A minibinder against an AraC family transcriptional regulator

The target, from Pseudomonadota: MTNKPSEQASRAEYARRINRVLNYIDAHLDQPLDGAHMADIANFSRFHFHRIFAAWMGETLGSYAQRRRLEKAAFRLSCGSKETVLETALATGFQSGEAFARAFKLKFGCTPSAWRSTTLERLKTQAATIGQPPGSQQSNPDQVSAISIRQTHARSANLRALVT

The 68-residue starting binder: SEEKKEEVLSLLDTLHVRVLLNFHKKKEEVKENDGDGEEVEEKIKKLLDKAEKPMDPIFRAQHAVEKQ

Two binder helices meet a largely helical site. Binder H16, V19, L20, L48, A51 and M55 gather around target F75, while F23, H24 and K27 meet target S78, C79 and G80. Further along helix 2, the binder faces a polar patch that includes target N23, D26 and R68. All structures and outcomes here are computed, and no binding has been measured. Swaps are always in the binder, and each candidate is compared with the baseline, the best design so far.

1. H24→K/Q62→R. In helix 1, H24 hydrogen-bonds to the backbone of target S78 and rests on C79; in helix 2, Q62 touches target I149 and R150. The candidate comes out behind in the prediction. K24 still touches C79 but loses the hydrogen bond, and R62 finds no steady partner. Either loss could be responsible.

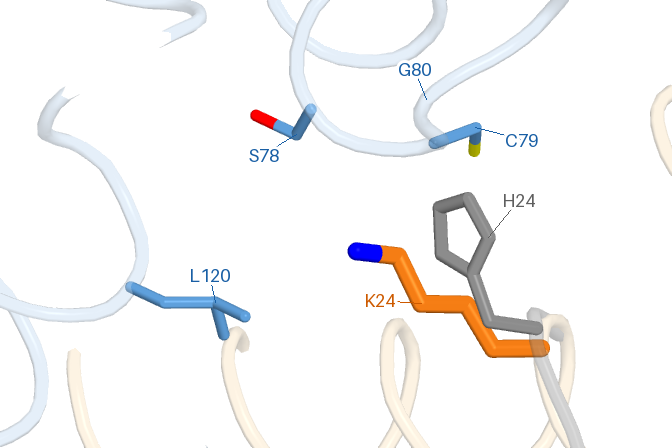
H24→K near target S78, C79 and G80, with the old binder laid onto the new pose, the old side chain gray, the new one orange and target residues blue. In every panel, a dashed line is a polar contact in that particular model; the text counts only contacts that most of the models share.

2. R18→K/A61→L. Neither residue, one in each helix, has a steady target contact. The prediction puts this pair ahead, and it becomes the baseline. The pose shifts, but the new side chains make no steady contact either, so the contacts leave the gain unexplained.

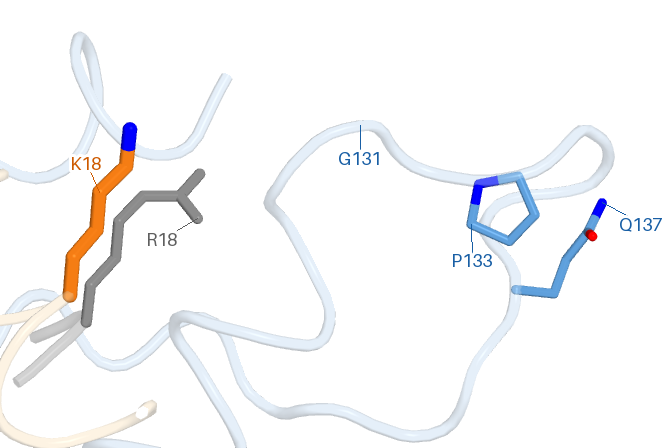
R18→K with target G131, P133 and Q137.

3. L20→M. This helix 1 leucine sits against target F75, S78 and L123. Methionine comes out behind. It keeps all three partners and adds C79, although binder L21 loses target L123. Branched leucine may fill the space better than a longer, more flexible chain.

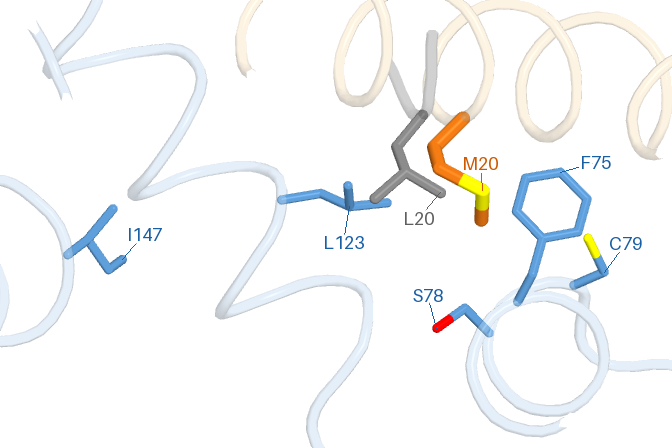
L20→M among target F75, S78, C79 and L123.

4. E52→R/K67→T. In helix 2, E52 lies on target F75 and R76 and forms a salt bridge with the latter; K67 hydrogen-bonds to the backbone of target G58. The candidate falls far behind in the prediction. R52 loses the bridge and sits near the like charge of target K72, T67 only grazes the target, and binder V19 and A51 leave F75. Charge reversal beside a basic surface is the likely problem, though it is not isolated.

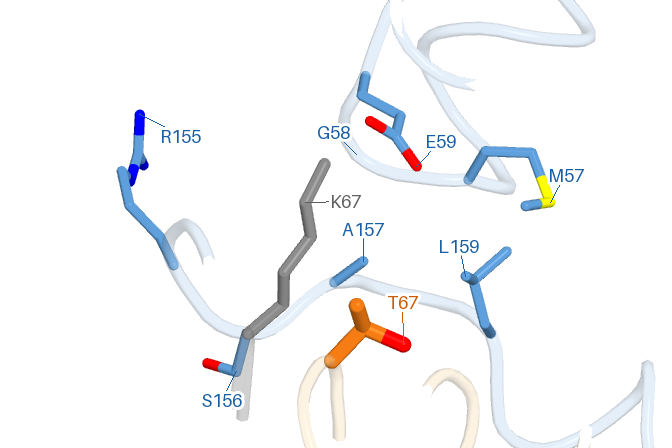
K67→T near target M57, G58, R155 and S156.

5. L9→A/A51→E. L9 in helix 1 now has no steady target contact, while A51 in helix 2 sits against target F75. This one comes out far behind, and the binder cannot be placed with confidence. Forcing a carboxylate into the hydrophobic cluster is a plausible cause, but trimming L9 could also weaken the binder's own fold.

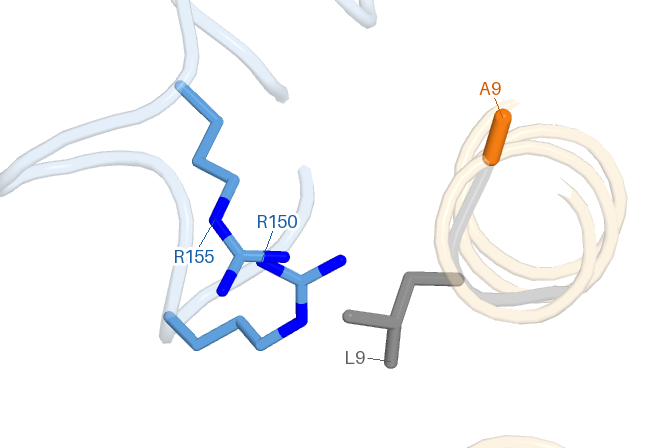
L9→A near target R150 and R155, with the variant laid onto the earlier pose.

6. D13→A/T14→I/H24→L. All three are in helix 1. D13 hydrogen-bonds to target S148 and pairs with R150, T14 has no steady partner, and H24 bonds to the target S78 backbone while touching C79, L120 and L123. The prediction leaves the candidate far behind, with no reliable pose. Alanine and leucine side chains cannot make those polar bonds, which may explain it, though the swaps cannot be separated.

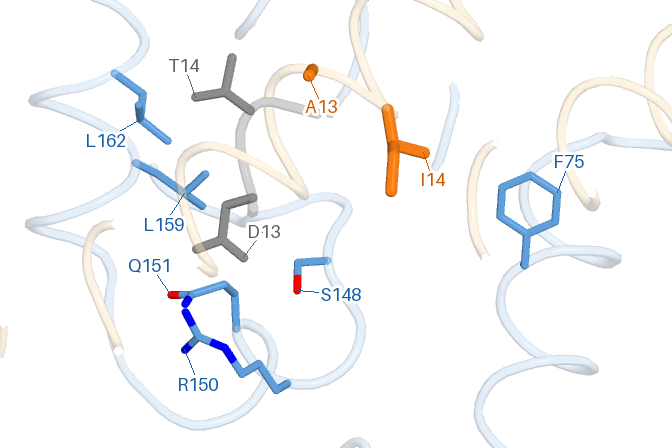
D13→A and T14→I with target F75, S148 and R150, the variant laid onto the earlier pose.

7. Q62→R. On this baseline, Q62 has no steady target contact. The swap comes out ahead and is carried forward. R62 has no steady partner either, but the pose shifts and binder L48 meets target F75, so the benefit may be indirect. This makes H24→K the likelier cause of candidate 1's setback, although that baseline was different.

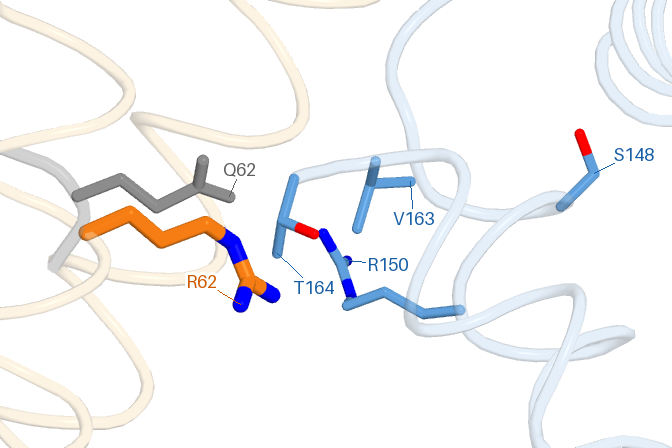
Q62→R with target S148, R150 and V163.

8. S10→K/V17→L/P54→I. V17 in helix 1 touches target Q126; S10 in the same helix and P54 in helix 2 have no steady target contacts. Together they come out ahead in the prediction and form the new baseline. L17 extends to target A127 and I130, binder E52 gains target K72, and binder F59 joins the cluster on F75. K10 and I54 remain without partners. Leucine's reach may help, as may removing a proline from a helix, but no single swap can take the credit.

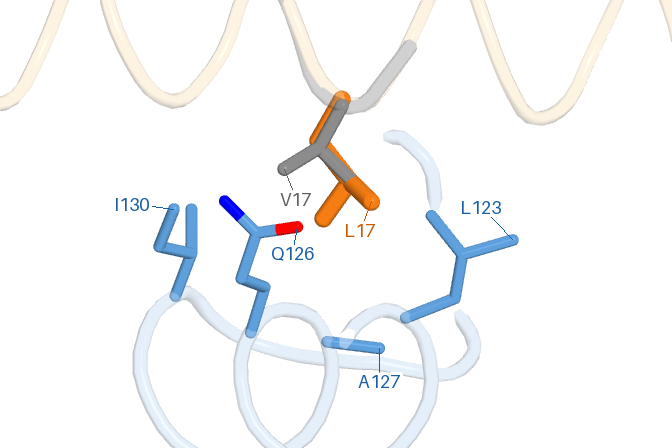
V17→L beside target Q126, A127 and I130, with the old binder laid onto the new pose.

9. L12→E/L61→F. L12 in helix 1 has no steady partner, and L61 now rests on target L159. The candidate comes out about level, so the baseline stays. E12 makes no steady contact, and F61 lies on target M57. Helix 2 gains polar bonds to target R67 and K72, while binder H16 and L48 lose F75; the changes may cancel.

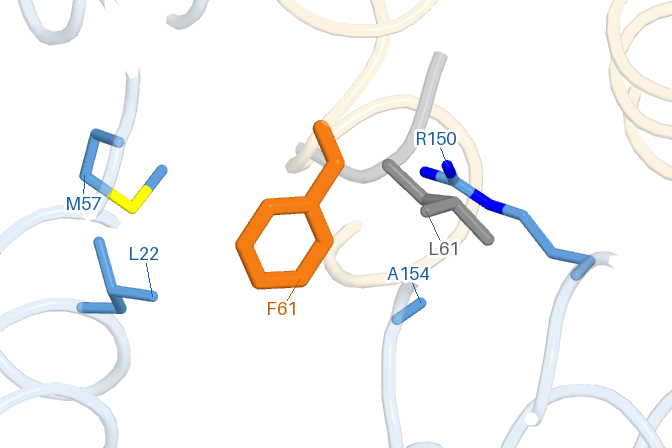
L61→F with target L22 and M57, the old binder laid onto the new pose.

10. L17→I. The leucine spans target Q126, A127 and I130. The prediction is essentially unchanged, and the swap is not kept. Isoleucine only brushes Q126, which suggests that leucine's wider packing is not essential.

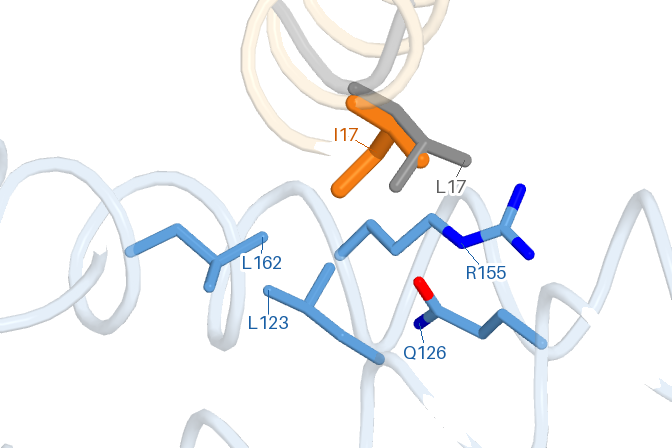
L17→I near target L123 and Q126, with the old binder laid onto the new pose.

11. T14→W/M55→V/R60→Q. T14 now touches target I130, and M55 in helix 2 lies on F75. Binder R60 contacts target L22 and Y64, hydrogen-bonds to N23 and forms a salt bridge with D26. The trio comes out far behind. W14 reaches target G131 and Q132, and V55 keeps F75, though binder F59 loses it. Q60 hydrogen-bonds to D26 and Y64 but gives up L22, N23 and the charge pairing. That is a plausible cost, although the other swaps may contribute.

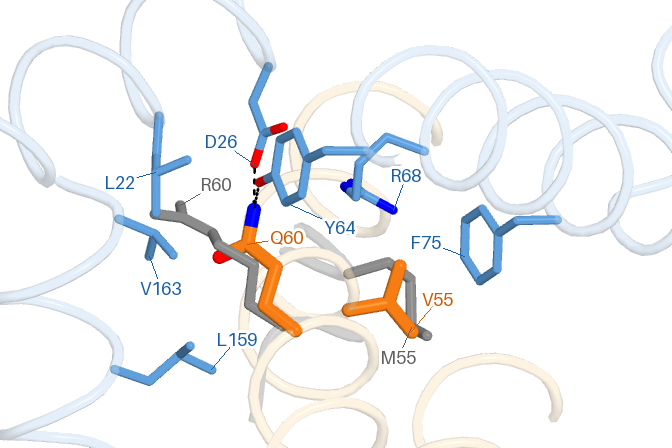
R60→Q and M55→V with target L22, D26, Y64 and F75.

12. L20→T/F23→W. L20 contacts target F75, S78 and L123, and F23, a turn along helix 1, covers C79. The prediction places this candidate far behind. T20 retains only L123, W23 stays on C79, and binder L48 loses target F75 and R76. Threonine is probably too small and polar here, and tryptophan's bulk may add to the disruption.

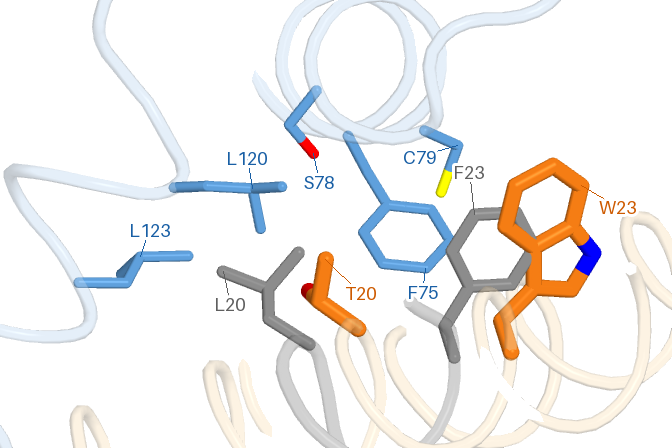
L20→T and F23→W around target F75, S78, C79 and L123.

13. L21→M/E41→I. L21 in helix 1 has no steady target contact here, while E41 in helix 2 forms a salt bridge with target K82. The pair finishes about even and is left aside. Neither new residue holds a contact, so that bridge looks dispensable, perhaps because water competes for such charges.

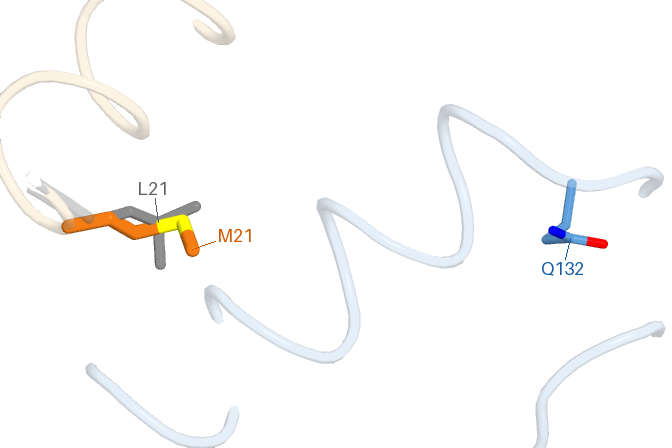
L21→M with target Q132.

14. T14→Q. The threonine leans on target I130. Glutamine makes little difference to the prediction, and the baseline stands. Q14 has no steady partner and binder L17 slips off target Q126, suggesting that these contacts contribute little.

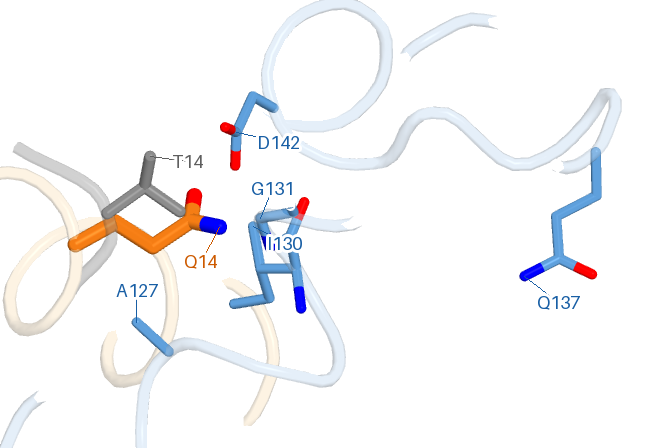
T14→Q near target A127, I130 and G131.

15. L17→Q/K18→M/A64→K. L17 lies along target Q126, A127 and I130, K18 has no steady partner, and A64 in helix 2 touches target L159. The candidate comes out level and is not adopted. Q17 trades packing for a hydrogen bond to Q126, while M18 and K64 make no steady contacts. Position 17 apparently accepts polar as well as hydrophobic side chains.

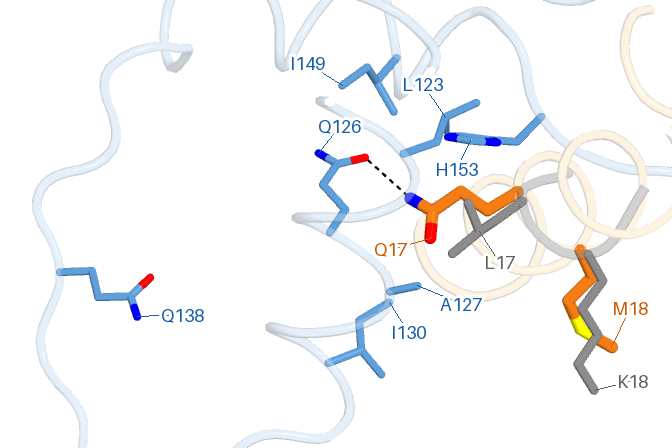
L17→Q and K18→M with target Q126, A127 and I130, among others.

16. K27→R. This helix 1 lysine hydrogen-bonds to the backbone of target C79 and G80. The prediction is about the same, so lysine stays. Arginine makes both bonds too, and either long, positive donor seems to suit these backbone oxygens.

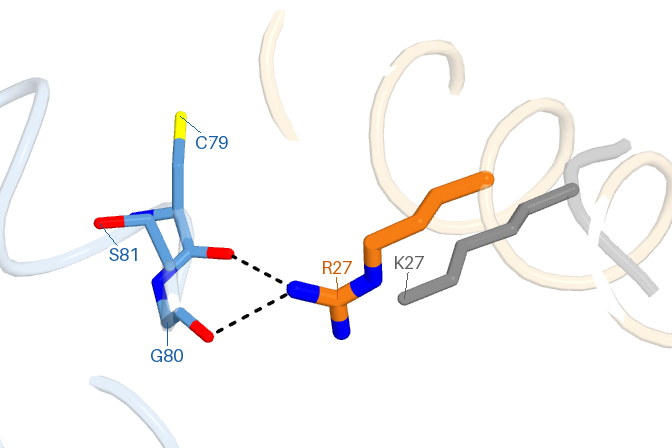
K27→R beside target C79, G80 and S81.

17. D56→H. In helix 2, D56 forms a salt bridge with target R68 while lying close to the like charge of target D26. Histidine comes out far behind in the prediction. It hydrogen-bonds to both residues but loses the bridge, and helix 1 gives up contacts with target G80, L123 and Q126. Pairing with R68 appears to outweigh any repulsion from D26, though the larger ring may also displace the binder.

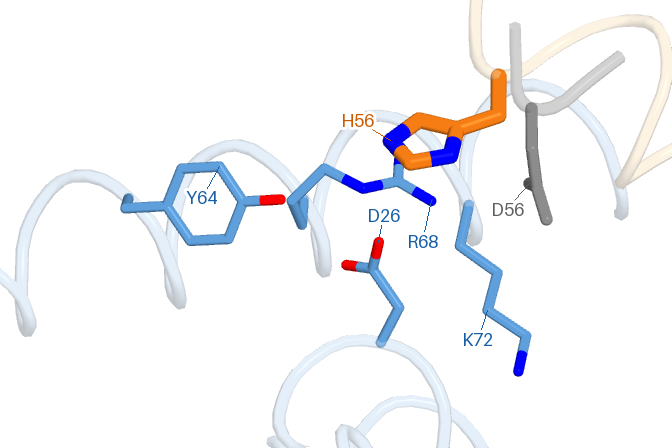
D56→H among target D26, Y64, R68 and K72.

The best design is candidate 8, which carries S10→K/V17→L/R18→K/P54→I/A61→L/Q62→R. It comes out far ahead of the start in the prediction, with a confidently modelled interface.

Its sequence: SEEKKEEVLKLLDTLHLKVLLNFHKKKEEVKENDGDGEEVEEKIKKLLDKAEKIMDPIFRLRHAVEKQ

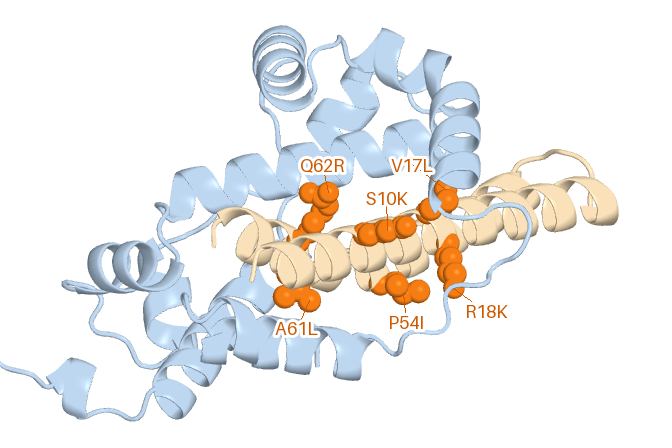
The final complex, with the target pale blue, the binder pale orange and side chains that differ from the start as orange spheres.

The predictions favor a close, mostly hydrophobic fit around target F75, supplied by binder H16, V19, L20, L48, A51, M55 and F59. Leucine at 20 is preferred to methionine, and an acidic side chain at 56, facing target R68, is preferred to histidine. At the target's S78–G80 backbone, the favored donors are histidine at 24 and lysine or arginine at 27.

Evidence from combined swaps is less certain, but supports a small nonpolar residue at 51, phenylalanine at 23, glutamate at 52 against target R76 and arginine at 60 against target D26. Binder positions 14, 17 and 41 look more forgiving, and predicted gains can come from residues with no steady target contact. The predictions argue against putting charge into the F75 cluster, shrinking L20, removing the donor at 24, or neutralizing or reversing the charges at 52, 56 and 60.